The target is an OB domain-containing protein from Candidatus Pelagibacterales, and the sequence used may be just one domain of it.

Target sequence: MNKYRTHNCSELTIKNIGKQTILSGWVHKKRDHGNLLFIDLRDHYGITQCIIDNKNEHFSALEKIKLETVIRIEGEVVARTSETINKEHATGSIEVAIKNFNVLGSTKNFLYQCLAIKNIQKK

The site takes in strand residues around target W26, D43 and V70, along with the tail from target L104 to K122. The binder is an 82-residue minibinder that initially has no reliably predicted position on the target.

Starting binder: DNQYVEVEVFEEKGGEGPAAEIRNEMEENIRSLIDEFMEIFFKKYGLEDSYEKVSKNRWVLELSESLVEDFKRELIEYLMSN

Predicted structure:
Amino acid sequence: MNKYRTHNCSELTIKNIGKQTILSGWVHKKRDHGNLLFIDLRDHYGITQCIIDNKNEHFSALEKIKLETVIRIEGEVVARTSETINKEHATGSIEVAIKNFNVLGSTKNFLYQCLAIKNIQKK
Amino acid sequence: DNQYVEVEVFEEKGGEGPAAEIRNEMEENIRSLIDEFMEIFFKKYGLEDSYEKVSKNRWVLELSESLVEDFKRELIEYLMSN
């Protein structure tokens, strides 16, 4: 396994509950509920919901992070409550309780480096 | 008069290891989002025949001058939101 992930964002299931995992991807969605921050971490394979509470030292940094920032998350796979299960995602029965994270890159710099939109002449 | 516009994704060549894997995955996601946006945008205006994907990394399109500005703004918004 590489230092950026032990699993991709689509492969965690209830069989992984209690295990530690490392995920890498970009912040697809962020939902802030005051004491809890929910992050949908996305990679090419899928989406995993990650959570962090305000007692974690990283809470403030993640609260401020912009959408589409590329991050590496370290945490524990936990069960979702029956009210929060998302049957539309392969990982919808679990979530990852974040212990640590670090930034790998930002979306603005990546788009400027890899995307061009330009006028051309008709052939 | 209509304008001809090219959208291109420049992929990072070379590189190995986990950082290169994540960059390749981001490039693949951006290409997929561009494919989706092209369908949405051009269908909305009934202009499905006005663009063509010419390679995995290149799209060419023909739009009126006023729609080109909408296209550019909306594409970036789509990529930043998805």
């Amino acid at each position: 396994m590489n230092k950026y992930r032990t699993h991709n964002c689509s492969e965690l299931t209830i069989k992984n509950i209690g295990k530690q995992t490392i995920l890498s991807g970009w912040v697809h969605k962020k939902r802030d509920h005051g004491n809890l921050l929910f992050i949908d971490l996305r990679d090419h394979y899928g989406i995993t919901q990650c959570i962090i509470d305000n007692k974690n030292e990283h809470f403030s940094a993640l609260e401020k992070i912009k959408l589409e920032t590329v991050i590496r998350i370290e945490g524990e796979v936990v069960a979702r409550t029956s009210e929060t299960i998302n049957k539309e995602h392969a990982t919808g029965s679990i979530e990852v309780a974040i212990k640590n994270f670090n930034v790998l890159g930002s979306t603005k710099n990546f788009l400027y480096q890899c995307l061009a939109i330009k006028n051309i002449q008709k052939k | 008069d209509n304008q001809y516009v090219e959208v291109e994704v420049f992929e990072e060549k070379g590189g190995e290891g986990p950082a290169a894997e994540i960059r390749n995955e981001m490039e693949e996601n951006i290409r997929s989002l561009i494919d989706e946006f092209m369908e949405i945008f051009f269908k909305k205006y009934g202009l499905e025949d006005s663009y063509e994907k010419v390679s995995k990394n290149r799209w060419v399109l023909e739009l009126s001058e006023s729609l080109v500005e909408d296209f550019k703004r909306e594409l970036i918004e789509y990529l930043m939101s998805n």

All structures and effects on binding here are computed from predicted complexes, not measured. Each trial changes the template, meaning the best binder so far. Residues belong to the binder unless marked as the target's.

Q: Trial 1 makes Y4T/F10R in the first strand, where no contacts can yet be assigned. What happens?

A: Computed binding goes down. Removing both aromatic rings may cost useful nonpolar surface, but the placement remains too uncertain to tell.

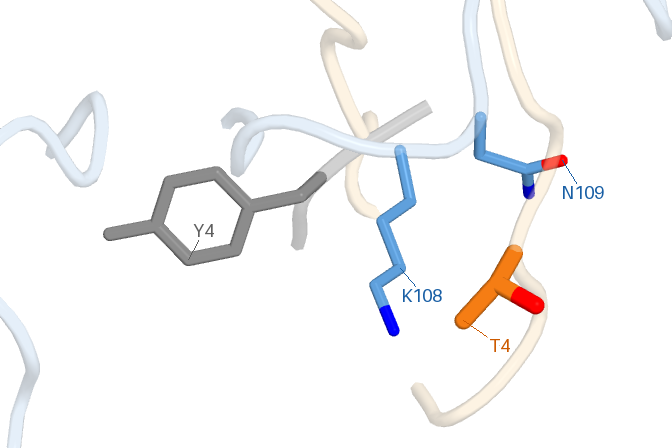
Y4T near target K108 and N109, with the old binder overlaid on the new pose, the old side chain gray, the new one orange and target residues blue. These views use one predicted model apiece and draw its polar contacts as dashes; the text counts only contacts that most of the models share.

Q: Trial 2 makes G14L at a loop glycine with no known partner. What follows?

A: Predicted affinity is about the same, and the template stays. The added bulk does not settle the binder's position.

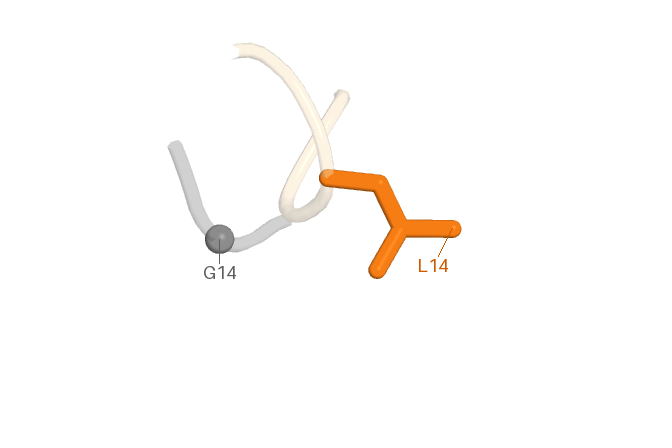
G14L in overlay, with no target residue near enough to draw.

Q: Trial 3 pairs first-strand and first-helix changes, F10T/P18G, at sites with no established contacts. How does it fare?

A: The modelled interface deteriorates and remains ill-defined. Glycine might loosen the helix, but no contacts are available to explain the loss.

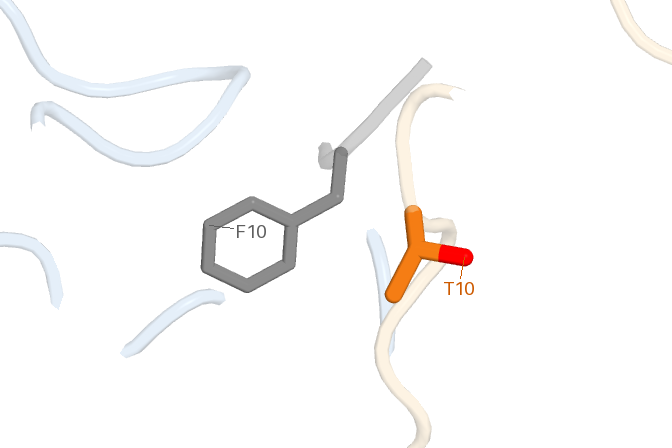
F10T in overlay, with no target residue close enough to show.

Q: Trial 4 makes E6R/I30S, again in the first strand and helix, with partners unknown. What is the effect?

A: Predicted affinity is lower, and the binder is still unplaced. Either the charge reversal or the loss of a hydrophobic side chain could be responsible.

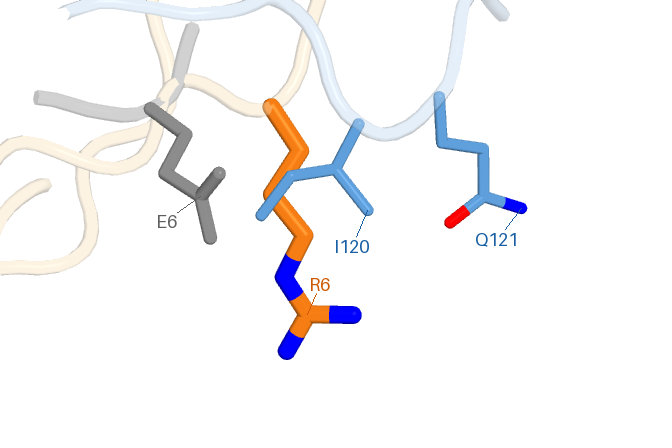
E6R in overlay, near target I120 and Q121.

Q: Trial 5 makes E6R/I22E, where the helix residue I22 also has no assigned partner. What happens?

A: Computed binding drops, with no clear docking position. E6R is shared with the previous trial, but each pair also removes an isoleucine, so the cause is open.

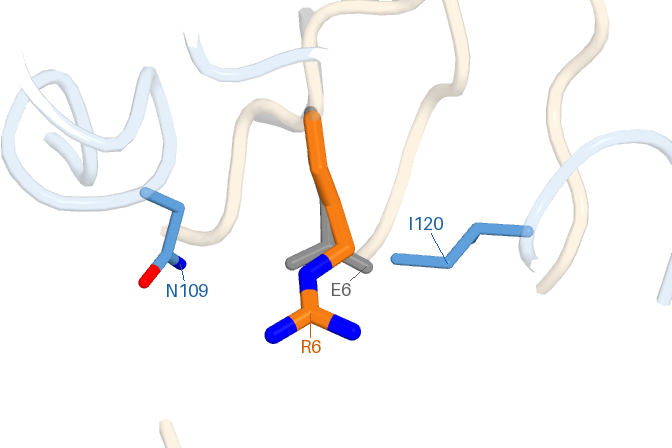
E6R in overlay, near target N109 and I120.

Q: Trial 6 makes E25L, replacing a first-helix glutamate that has no defined contacts. What results?

A: The modelled interface improves, and this becomes the template. The binder now has a defined position, with L25 nestled against target Y4, S24, G25, W26, D43, H44 and V70. Leucine probably suits this partly nonpolar patch, where glutamate would bury a charge beside the acidic target D43.

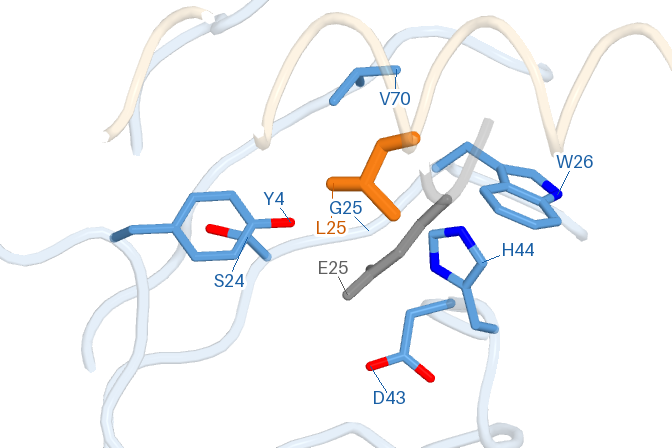
E25L among target Y4, S24, G25, W26, D43, H44 and V70.

Q: Trial 7 makes F10Y/V54I. F10 forms a backbone hydrogen bond with target C114 and touches target C114 and A116, while second-strand V54 has no persistent target contact. What follows?

A: Predicted affinity is higher, and both changes carry forward. Y10 keeps its bond and contact with target C114, while I54 stays off the interface. Elsewhere, S32 gains a hydrogen bond to target R42, N82 meets target L67, and M80 leaves target Y112. A small repositioning may be responsible, but neither change can be credited alone.

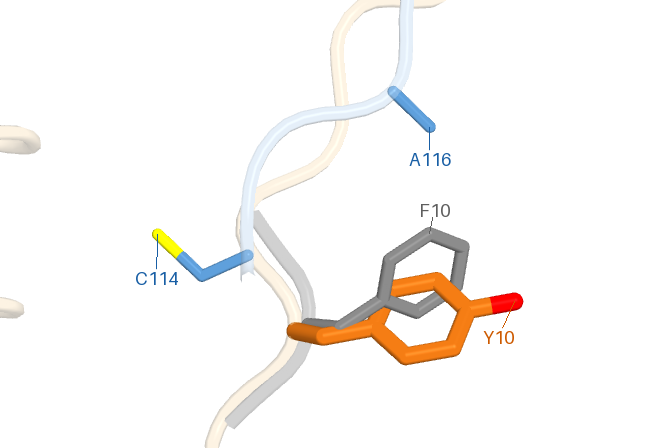
F10Y beside target C114 and A116.

Q: Trial 8 makes E8R/L25Y. First-strand E8 bonds backbone to backbone with target A116, and L25 occupies the patch around target W26 and V70. How does it fare?

A: Computed binding falls sharply, and the binder can no longer be placed reliably. Tyrosine may be too large for the leucine's niche, though E8R could contribute.

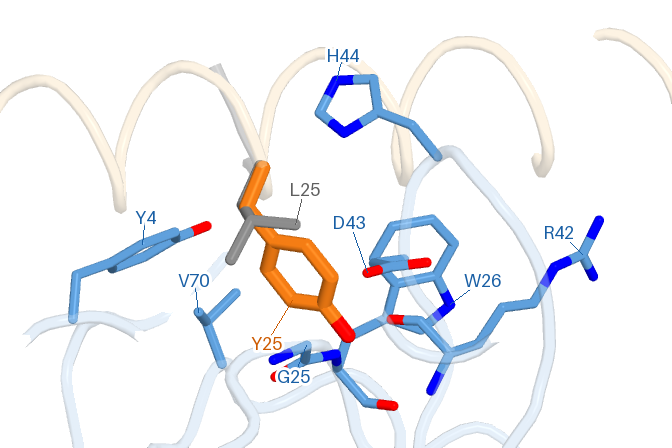
L25Y overlaid on the template's pose, near target Y4, W26, D43 and V70.

Q: Trial 9 makes E21L/L25Y. Both old residues rest on target Y4 from the first helix, and L25 also reaches target W26 and V70. What happens?

A: The modelled interface deteriorates badly and loses its defined arrangement. Crowding at position 25 is again plausible, as is a cost for removing the glutamate.

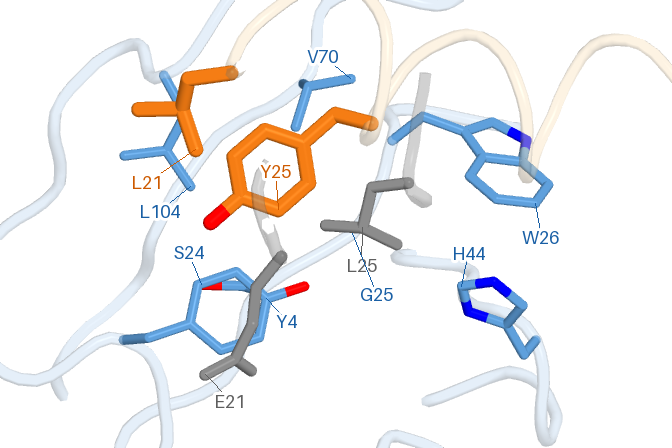
E21L/L25Y overlaid on the template's pose, near target Y4, W26, V70 and L104.

Q: Trial 10 makes E21V/I76Q. E21 lies against target Y4, and second-helix I76 only grazes target L115 and I117. What is the effect?

A: Predicted affinity is much lower, with the placement uncertain. Valine is shorter and less suited to helices than glutamate, and glutamine puts a polar group near hydrophobic residues. Either could matter.

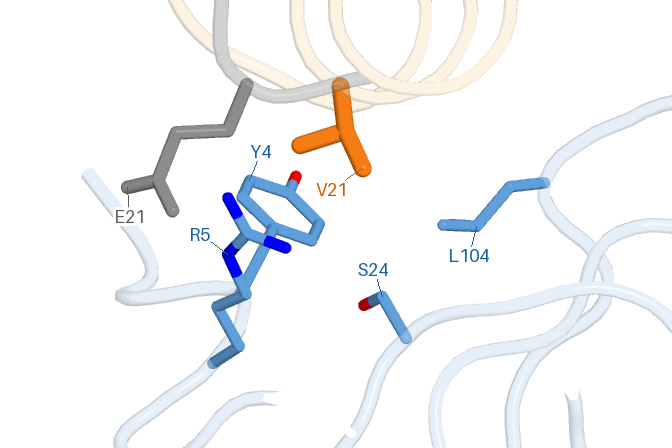
E21V near target Y4, R5, S24 and L104.

Q: Trial 11 makes E8R/G14L. E8 pairs with the backbone of target A116, while G14 makes no lasting target contact. What results?

A: Computed binding goes down steeply, leaving no dependable pose. Arginine could keep a backbone bond, so the old contacts do not explain this. Leucine might restrict the loop in a way that matters once the binder is docked.

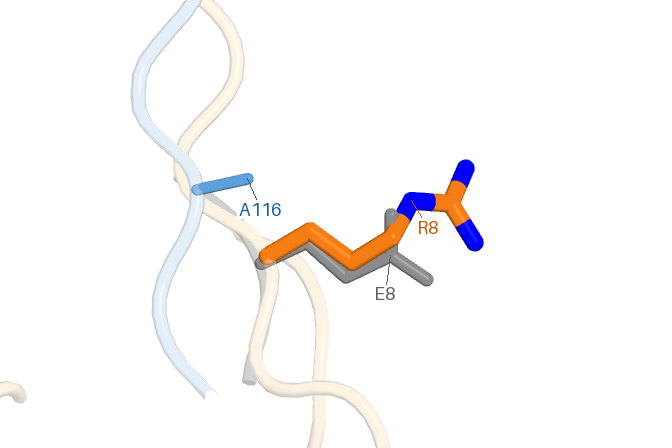
E8R beside target A116.

Q: Trial 12 makes E21L alone, at the glutamate resting on target Y4. What follows?

A: Predicted affinity is far lower. L21 finds no stable partner, L25 loses target Y4, and S32 loses its bond to target R42. Glutamate's length and charge may help seat the helix, which would also fit the result with valine.

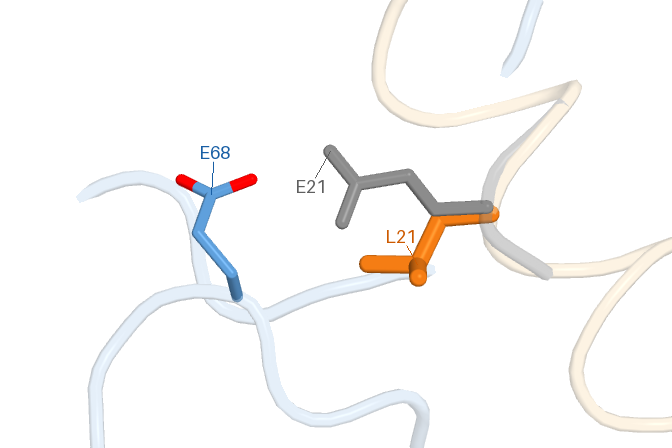
E21L near target E68, with the old binder overlaid on the new pose.

Q: Trial 13 makes N29R. In the first helix, N29 lies against target W26 and hydrogen-bonds to target W26, T107 and the backbone of target E68. How does it fare?

A: The modelled interface deteriorates severely, and the binder's position becomes unclear. A compact amide can donate and accept hydrogen bonds at close range, whereas arginine is probably too long for this space.

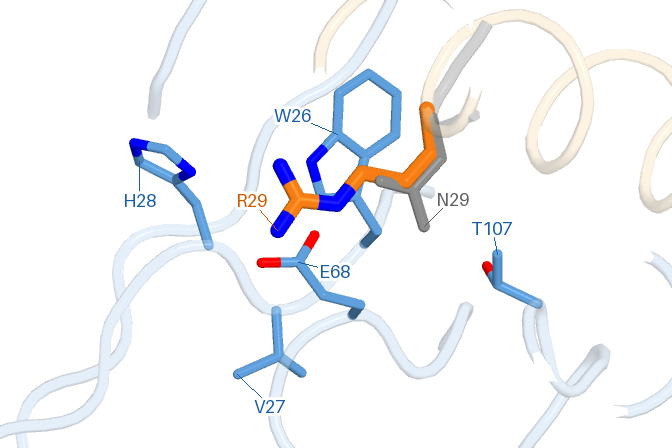
N29R overlaid on the template's pose, near target W26, H28, E68 and T107.

Q: Trial 14 makes E8R/E21L, where the old residues contact target A116 and target Y4, respectively. What happens?

A: Computed binding plunges, and no reliable placement remains. E21L caused a large loss by itself, so this says little about R8.

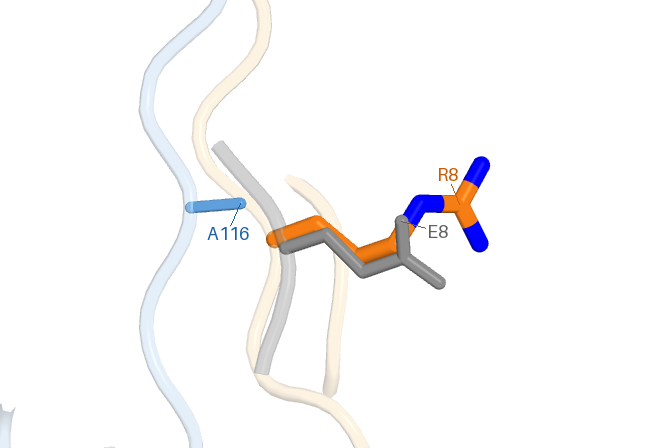
E8R next to target A116.

Q: Trial 15 makes Y4F/L33V. Binder Y4 has a backbone bond with target I120 and touches target I120 and K122, while first-helix L33 meets target E68. What results?

A: Predicted affinity is much lower, and the pose is unresolved. Y4F removes only a hydroxyl, which the backbone bond does not need. The shorter, branched valine may weaken the helix or its contact, but the two effects cannot be separated.

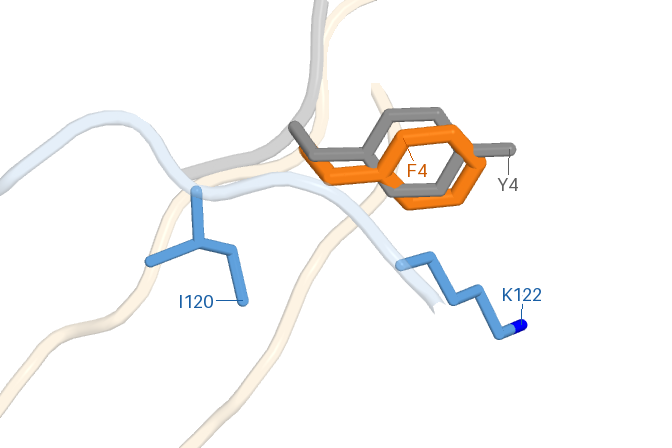
Y4F beside target I120 and K122.

Q: Trial 16 makes E8R/N82Y. E8 bonds to the backbone of target A116, and the terminal N82 touches target L67 and E68. What follows?

A: Computed binding goes up greatly, and this becomes the template. R8 and Y82 keep their predecessors' partners. M26 gains contact with target S106, N29 with target V70, and L33 with target T107, which I30 leaves. N29 gives up its hydrogen bonds to target W26 and the target E68 backbone.

The tyrosine ring may cover target L67 better, though neither change is tested alone. Arginine at position 8 is evidently tolerated in this combination.

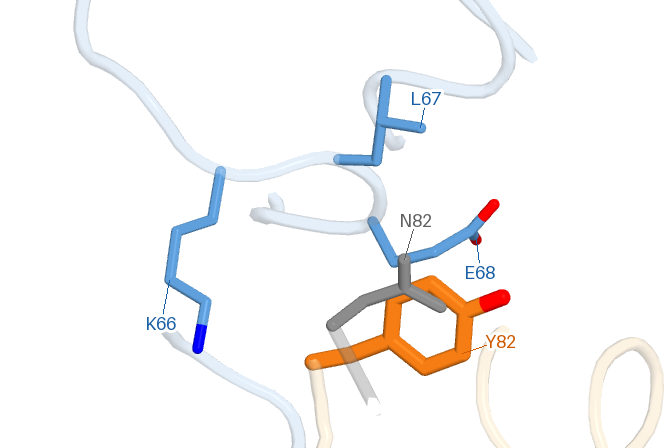
N82Y beside target K66, L67 and E68.

Q: Trial 17 applies E21L/L25Y to this template, where E21 touches target Y4 and L25 sits by target W26 and V70. What is the effect?

A: The modelled interface deteriorates heavily, and the docking becomes uncertain. The template's recent gain does not offset what is probably a poor fit along the helix.

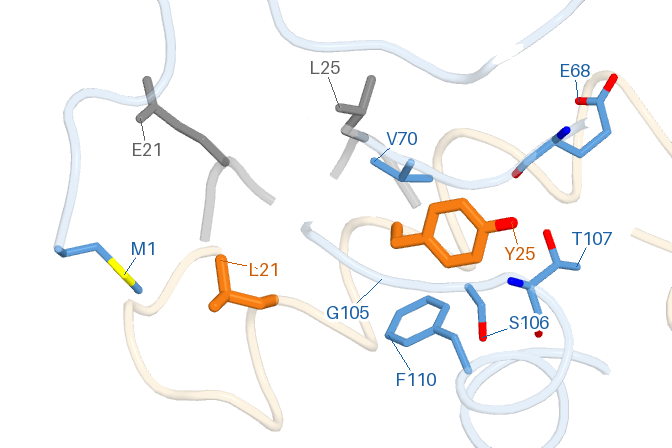
E21L/L25Y overlaid on the template's pose, near target M1, E68, V70 and F110.

Q: Trial 18 makes E21L/N29R. E21 contacts target Y4, while N29 touches target W26 and V70 and hydrogen-bonds to target E68 and T107. How does it fare?

A: Predicted affinity is far lower, with no settled pose. Each change was costly alone on the previous template, so both likely contribute.

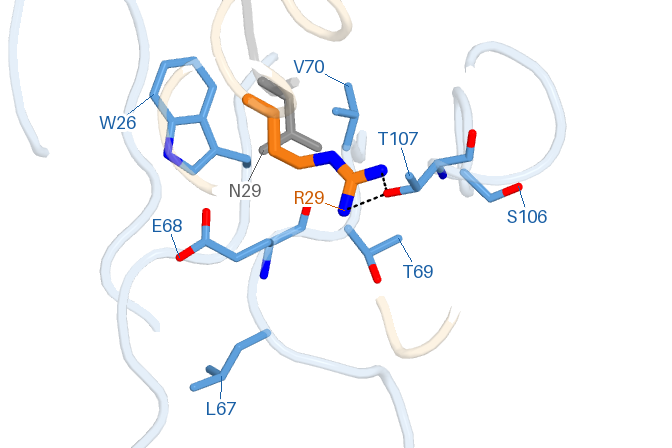
N29R near target W26, E68, V70 and T107.

Q: Trial 19 makes L25Y/N29R. Both old residues touch target W26 and V70, and N29 bonds to target E68 and T107. What happens?

A: Computed binding goes down a long way. Y25 still touches target W26 and V70 and now hydrogen-bonds to target E68, while R29 merely leans on target E68. P18 and A19 meet target Y4 in place of E21, I22 loses target L104, and E28 loses target W26. The larger side chains appear to push the helix out of register.

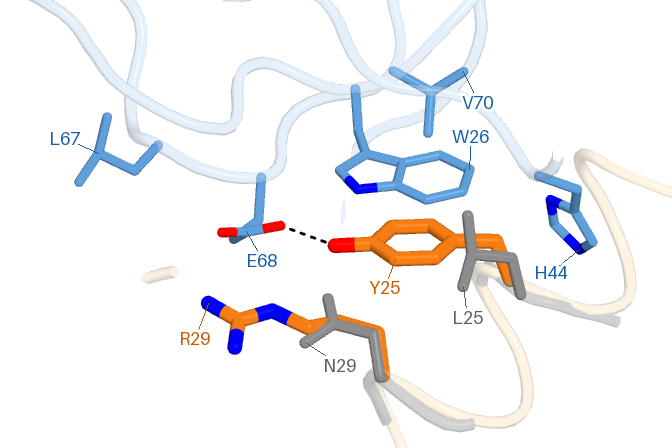
L25Y/N29R near target W26, H44, E68 and V70, with the old binder overlaid on the new pose.

The best design comes from trial 16 and carries E8R/F10Y/E25L/V54I/N82Y. Its interface is confidently modelled, and its predicted affinity is far higher than that of the starting binder.

Final binder: DNQYVEVRVYEEKGGEGPAAEIRNLMEENIRSLIDEFMEIFFKKYGLEDSYEKISKNRWVLELSESLVEDFKRELIEYLMSY

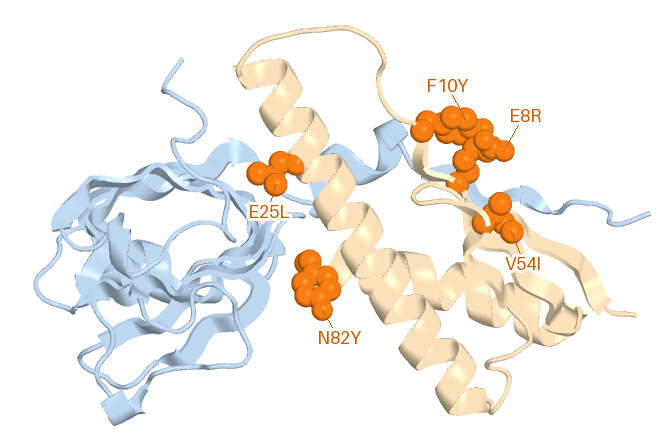
The final complex, with the target pale blue, the binder pale orange and side chains that differ from the start as orange spheres.

The predictions favor a helix with leucine at position 25 against target Y4, W26 and V70, flanked by glutamate at 21 and a compact asparagine at 29 that bonds to target E68 and T107. Hydrophobic I22, M26 and I30 cover target L104, F110 and L111.

Alongside it, the first strand pairs through the backbones of Y4, E6, R8 and Y10 with target I120, K118, A116 and C114. In the second helix, nonpolar L75, I76, L79 and M80 cover target I117 and L111. Tyrosines at 10 and 82 belong to the favored design, though each arrived with another change.

The predictions argue against glutamate at 25, leucine at 21 and arginine at 29. Tyrosine at 25 and valine at 21 also look best avoided, although they were only tried in pairs.